# Side-chain substitutions in a minibinder against Kalk_17355

The target is the UPF0102 protein Kalk_17355 from Gammaproteobacteria.

Target sequence: MNSTTGKPLTARKQAGNQAEELAKEYLARHGLGFCESNFQCKTGEIDLIMKDGEMLVFVEVRYRAETRHGSPLDTVTPSKQRKLIRTASYFLQQHFGDRWPPCRFDVVGISGELDNQPQVQWVPSAFY

Starting binder sequence: MKIKKVRVKAKAQKGDKIKRKVIPLFLADDSNDIDLIRVYMAANYLEYKYRRLGYKVKIKVEIE

Modelled complex:
């Protein structure tokens, strides 16, 4: 759960949804295909699932209103990384059974005003 | 708890071109399923990464 500024809850939800849509559009412009968004199971959730050829790309989207120069990966703790990996394994088991496609985990950071040229930082293969 | 180091190593060959890549994993010894999943995912990732570029790929898993 991403904590944002002191805005009302519905405004933060809308900003999170907008950030995820921007990430999807950004990755699509870079050649990835869309598979699914907001996958949820009992172990957690995955913001965005894309494809790069045969490879599934599980994407964590991080949004901040302030522009940053550091890597968005720095905001994804080892505990969160393990949770994402476990959640991805449930997705893979559910959709592919015993024969999983190759996959990777990417982080996309979006910063600034979402409707005014936000900055996008894409960290492909961010963790394993 | 004991942390194990595992290296997932790829050797990719295409004619005279050879590429090598190592993904180091630091595994906690408290969950065998997540550790095996991470090794499996890393191996599949490396294999596909080079196969789509036309390489023949060999994967090794080394435990320390």

All structures, and all gains and losses in binding described here, are computational estimates rather than measurements.

## The binder's helix and neighboring strand

The first design carries p.Asp33Leu, p.Met41Leu and p.Arg52Tyr, and its predicted engagement with the target fades sharply relative to the starting binder. The helix substitutions at 33 and 52 remove salt bridges to target Arg86 and Asp52. Leu41, branched and shorter than methionine, gains target Tyr128 but loses Ile85 and Ser89. The starting binder remains the working design.

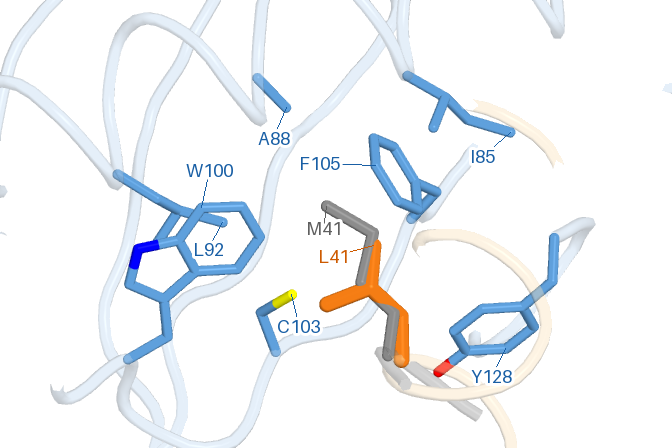
Binder p.Met41Leu, old side chain gray and new orange, with target Ile85, Trp100, Phe105 and Tyr128 in blue. The close-ups each come from a single predicted structure, whose polar contacts are dashed; the text counts only contacts that most of the models share.

With p.Leu25Ile, p.Ile34Met and p.Ala43Val, the variant is a weaker predicted binder than the working design. Strand residue 25 loses target Tyr128, while Met34 keeps Ile85 and Arg86, and position 43 still has no lasting contact. Binder Asn44 gains hydrogen bonds to the target backbone at Trp100 and Pro101, apparently too little to compensate.

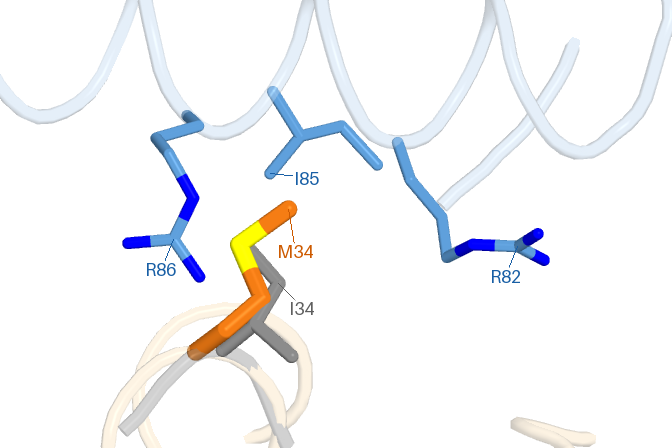
Binder p.Ile34Met with target Arg82, Ile85 and Arg86.

## Around the target's Glu54 loop

For p.Ala42Leu with p.Tyr48Ile, the computed result is much weaker binding. Binder Tyr48 lies against target Glu54, Met55 and Pro102 and hydrogen-bonds to the Glu54 backbone, whereas Ile48 reaches only Pro102. Leu42 settles against target Tyr128, but binder Tyr45 loses that same contact.

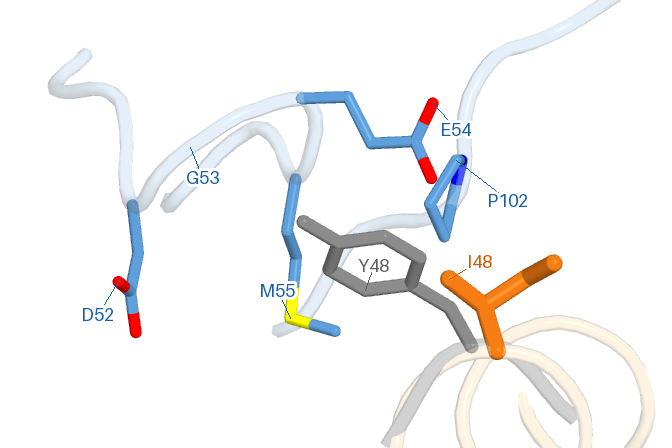
Binder p.Tyr48Ile with target Glu54, Met55 and Pro102.

Predicted affinity after p.Ile23Met and p.Tyr48Met stands far below that of the working design. Met23 preserves the strand's contact with target Tyr128, although binder Tyr45 again loses its own. Met48 retains target Met55 and Pro102 but gives up Glu54, suggesting that hydrophobic bulk replaces only part of what tyrosine provides.

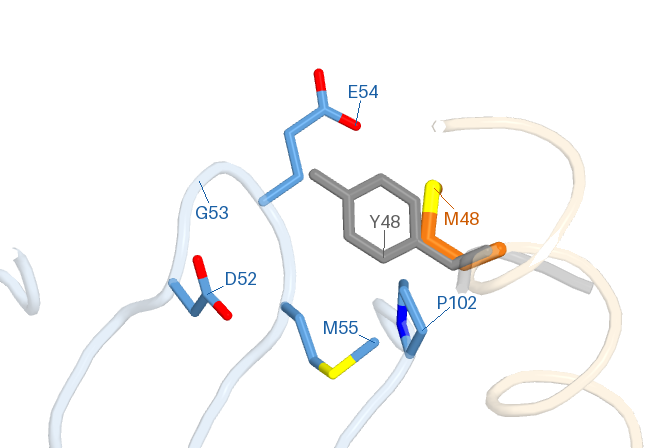
Binder p.Tyr48Met with target Glu54, Met55 and Pro102.

## The target's helix and Trp100 loop

When p.Ile34Leu and p.Tyr40Arg are tested together, modelled binding proves superior to that of the working design. Leu34 adds target Arg82 to the existing contacts with Ile85 and Arg86. Arg40 stays against target Trp100, as tyrosine does, and adds a hydrogen bond to the Asp98 backbone. Binder Met41 also gains target Ala88, while binder Arg38 stops resting against Tyr128. Either substitution could account for the improvement, and both are carried forward into the new working design.

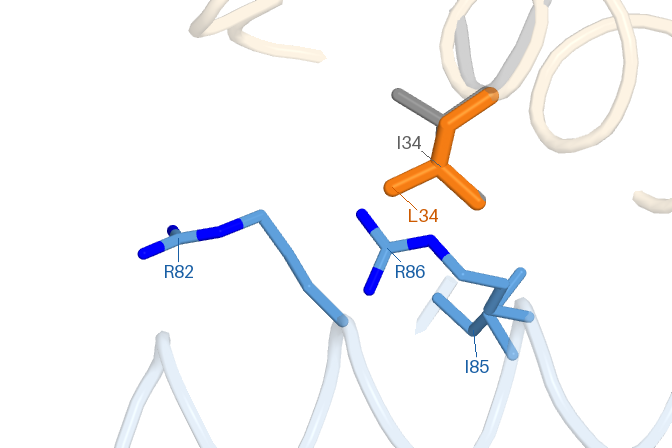
Binder p.Ile34Leu with target Arg82, Ile85 and Arg86.

## Along the binder's helix face

The design with p.Met41Val and p.Tyr48Asp is predicted to engage the target far less well. No reliable bound arrangement emerges, so its contacts cannot be read. Both side chains become shorter: valine probably cannot span the target surface from Ile85 to Phe105 as methionine does, and aspartate would put a negative charge near target Glu54.

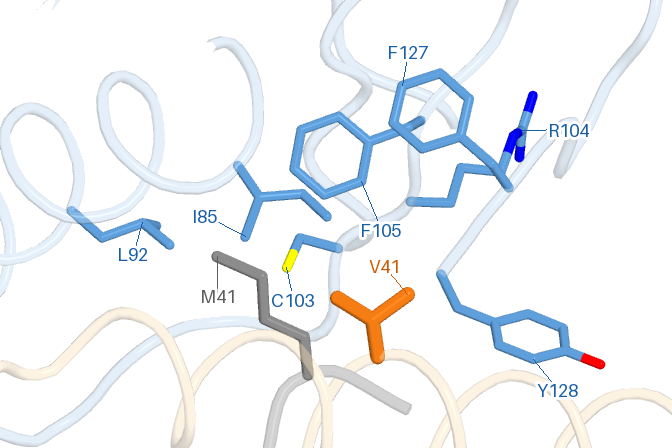
Binder p.Met41Val with target Ile85, Leu92, Cys103 and Phe105.

Combining p.Ile37Trp, p.Tyr48Ile and p.Arg52Gln gives a much weaker predicted binder, again with an uncertain placement on the target. Tryptophan may be too bulky where Ile37 meets target Ser89 and Trp100. However, the design also removes the Tyr48 hydroxyl and the charge that pairs with target Asp52, so the cause is unresolved.

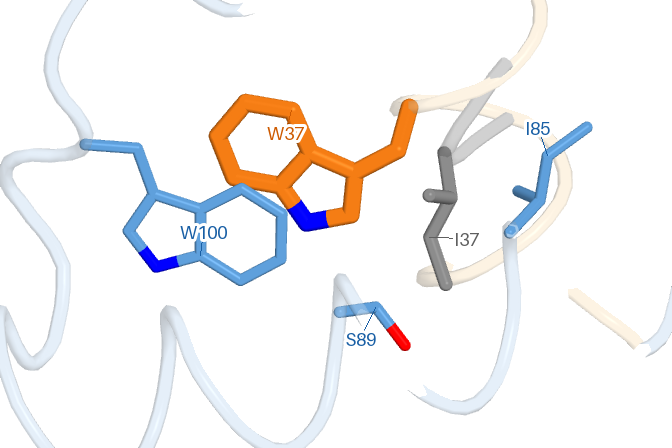
Binder p.Ile37Trp with target Ile85, Ser89 and Trp100.

Binding computed for p.Ile37Thr with p.Tyr48Phe is much weaker. Phe48 keeps all three of tyrosine's target neighbors but cannot hydrogen-bond to Glu54, and the smaller Thr37 keeps Trp100 but loses Ser89. Binder Met41 loses target Ala88 and Ser89, and binder Arg40 loses its bond to Asp98. New contacts from binder Arg38 and Ala42 to target Tyr128 do not appear to offset this.

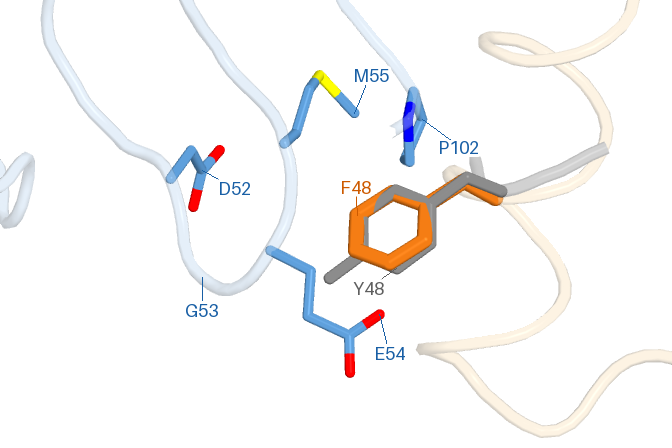
Binder p.Tyr48Phe with target Glu54, Met55 and Pro102.

## Polar side chains facing the target's helix and Trp100

After p.Leu34Gln, p.Ile37Lys and p.Ala42Tyr, expected affinity lies far below that of the working design. The binder shifts, and Gln34 leaves the target helix for Trp100. Lys37 forms a salt bridge with target Asp98 and hydrogen bonds to Gln93 and the Gly97 backbone, while Tyr42 meets Tyr128. These gains come at the expense of established contacts: binder Leu25 and Arg38 lose target Tyr128, and binder Arg40 loses its bond to Asp98.

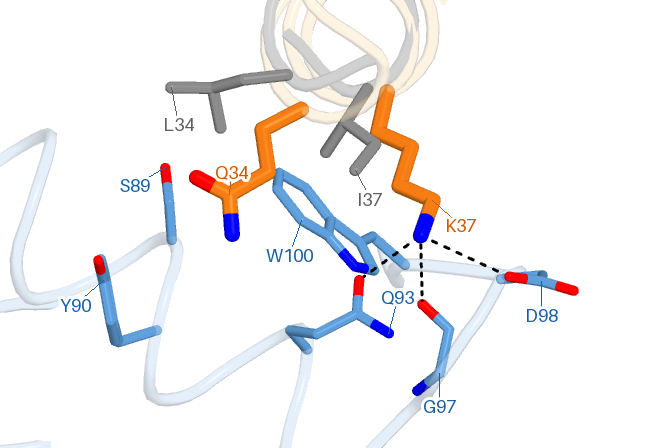
Binder p.Ile37Lys and p.Leu34Gln with target Ser89, Gln93, Asp98 and Trp100, the old binder superimposed on the new pose.

Set against the working design, the variant with p.Asn32Gln, p.Ile37Lys and p.Arg40Glu shows markedly inferior modelled binding. Position 32 remains out of contact, and Lys37 keeps only target Trp100. Glu40 loses both target Trp100 and Asp98, as might be expected of an acid that cannot donate arginine's hydrogen bond. Binder Met41 also loses target Ala88, and binder Arg51 its salt bridge to Glu54.

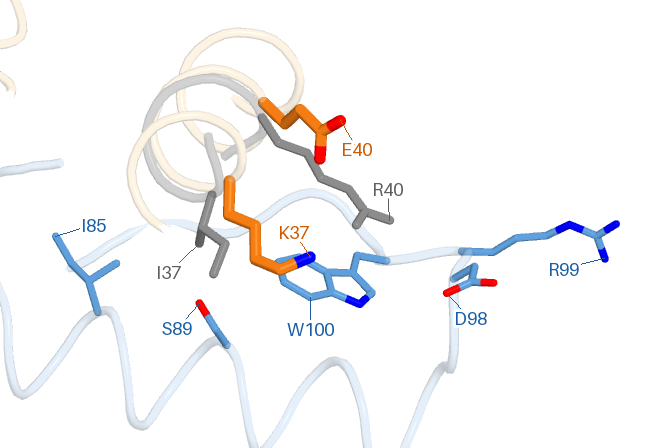
Binder p.Ile37Lys and p.Arg40Glu with target Ser89, Asp98 and Trp100.

With p.Ala28Asp, p.Leu34Arg and p.Arg40Glu, engagement is predicted to fall steeply. Arg34 gives up target Ile85 and brings a positive charge close to target Arg82 and Arg86, which probably repel it. Glu40 again makes no lasting contact, binder Met41 again loses target Ala88, and loop position 28 stays clear of the target.

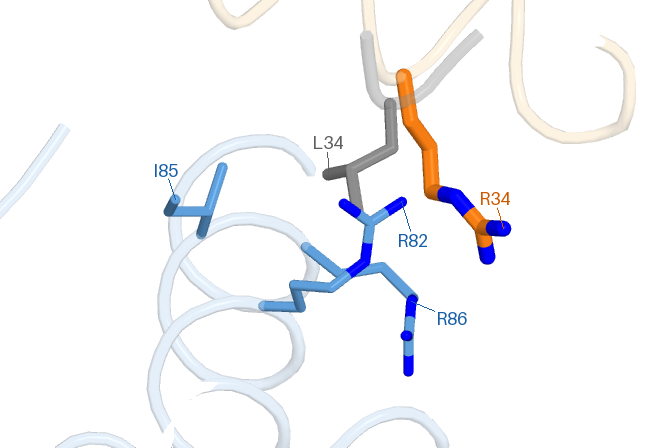
Binder p.Leu34Arg with target Arg82, Ile85 and Arg86.

## The length of the binder's helix

The design bearing p.Leu34Glu, p.Tyr45Phe and p.Tyr48Asn is a far weaker predicted binder, and its position on the target is uncertain. Glu34 could in principle pair with the target's arginines, but it replaces a hydrophobic partner for Ile85. Phe45 lacks the hydroxyl that bonds to target Ser125, and Asn48 lacks the ring that covers Met55 and Pro102.

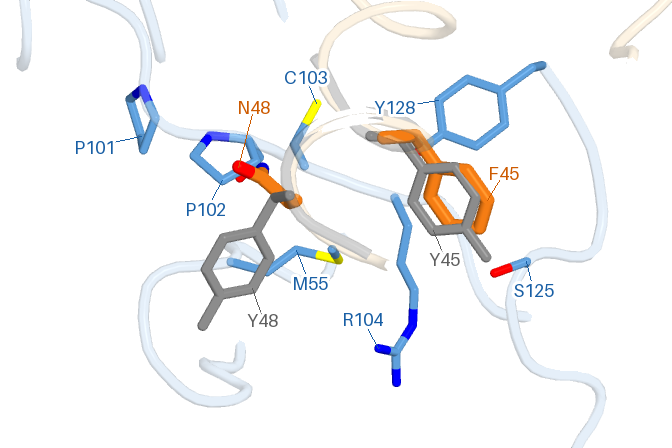
Binder p.Tyr48Asn and p.Tyr45Phe with target Met55, Pro102, Ser125 and Tyr128, the variant superimposed on the earlier design's pose.

The computation for p.Asn32Pro, p.Asp35Gln and p.Asn44Gly indicates tighter binding. The contacts do not explain this: positions 32 and 35 have no lasting target partner before or after, and Gly44 only grazes target Pro102, against which asparagine rests. Proline may suit the start of the helix, and glycine may allow a closer approach, but neither effect is isolated. All three substitutions enter the working design.

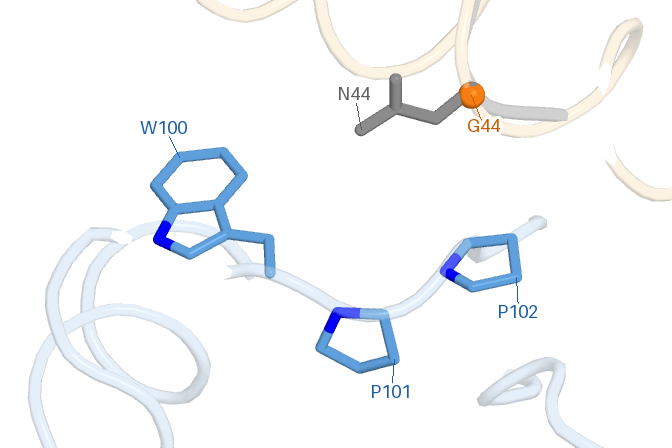
Binder p.Asn44Gly with target Trp100, Pro101 and Pro102.

## The binder's loop and the interface edges

Predicted affinity after p.Asp29Glu, p.Ile37Lys and p.Arg52Gln stands below that of the working design. The longer Glu29 extends from the loop to target Arg82, and Lys37 here preserves both Ser89 and Trp100. Gln52 loses target Asp52, and binder Arg51 loses Glu54, so the loss of two salt bridges is a plausible cause.

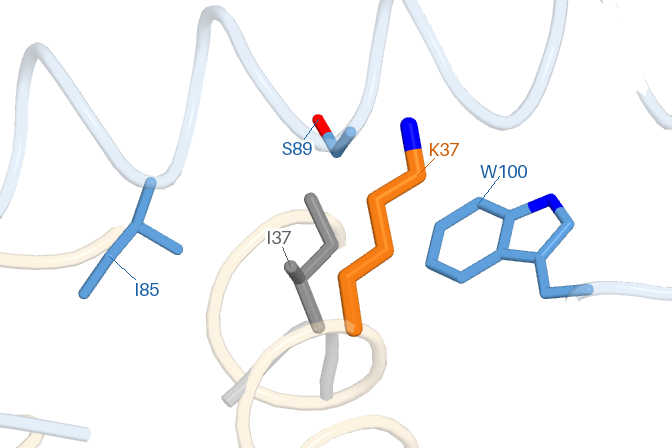
Binder p.Ile37Lys with target Ile85, Ser89 and Trp100.

Modelled binding with p.Ser31Asp and p.Tyr48Lys is inferior to that of the working design. Loop residue Asp31 gains a salt bridge to target Arg86, and binder Arg52 gains a hydrogen bond to the target's Asp52 backbone. Lys48 keeps tyrosine's neighbors and pairs with target Glu54, but the backbone hydrogen bond there disappears, as does the salt bridge from binder Arg51. Lysine may therefore only take over an existing charge pair.

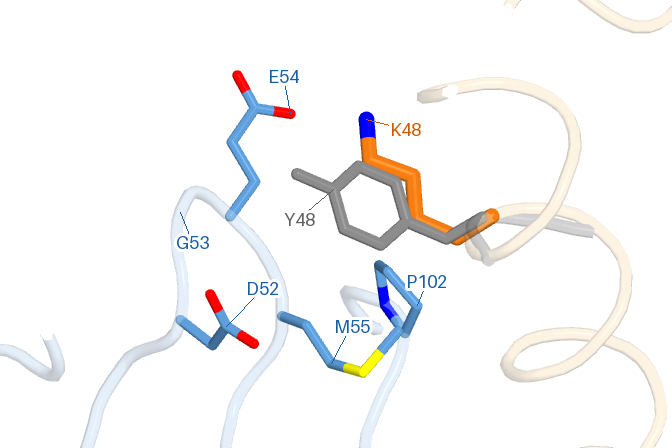
Binder p.Tyr48Lys with target Glu54, Met55 and Pro102.

With p.Ser31Pro, p.Arg38Leu and p.Val57Pro, predicted engagement weakens. Leu38 keeps target Ile85 and lies against Arg82 and Tyr128, but loses arginine's hydrogen bond to the Tyr128 backbone. Binder Phe26 and Asp30 also gain target Arg82, and binder Met41 gains Tyr128. Pro31, like serine, only brushes target Arg86. Pro57 has no lasting target contact but could disturb the binder strand it occupies.

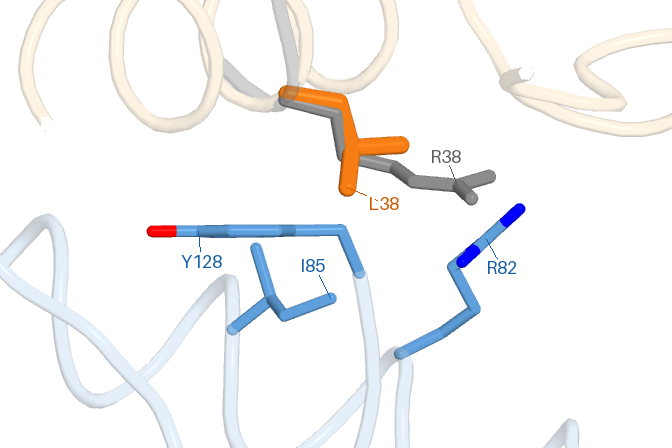
Binder p.Arg38Leu with target Arg82, Ile85 and Tyr128.

## The resulting complex

The best design overall carries p.Asn32Pro, p.Ile34Leu, p.Asp35Gln, p.Tyr40Arg and p.Asn44Gly. It is predicted to bind far better than the starting binder, through a confidently modelled interface.

Final binder sequence: MKIKKVRVKAKAQKGDKIKRKVIPLFLADDSPDLQLIRVRMAAGYLEYKYRRLGYKVKIKVEIE

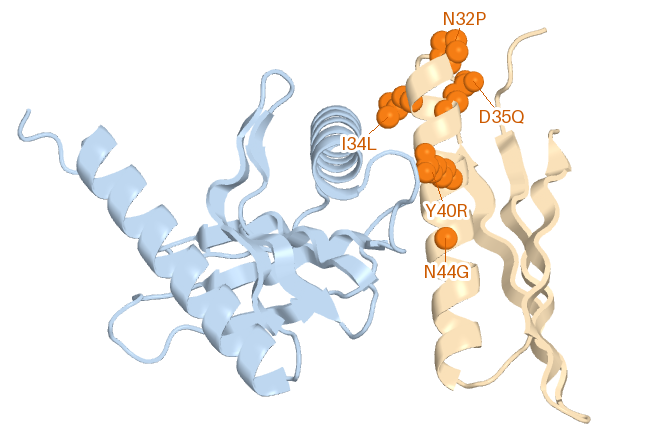
The final complex, with the target pale blue, the binder pale orange and the side chains that differ from the start as orange spheres.

## What the target prefers

Because every design combines substitutions, preferences at single positions are inferences. The predictions favor a hydrophobic center on the binder's helix: Leu34 against target Arg82, Ile85 and Arg86, Ile37 against Ser89 and Trp100, and a long, flexible Met41 reaching from Ile85 to Phe105. Binder Ile23 and Leu25 cover target Tyr128 from the strand.

Around that center, they favor side chains that combine packing with hydrogen bonding. These are binder Arg38 and Arg40, which bond to the target backbone at Tyr128 and Asp98, and binder Tyr45 and Tyr48, which bond to target Ser125 and the Glu54 backbone. Binder Arg51 and Arg52 supply positive charge for target Glu54 and Asp52. Pro32, Gln35 and Gly44 are favored as a set, for reasons that remain unclear.

The predictions disfavor designs that replace Tyr48, shorten Met41, put polar or charged residues at binder positions 34 or 37, make position 40 acidic or neutralize position 52. They also argue against trading this established network for new contacts at its edges.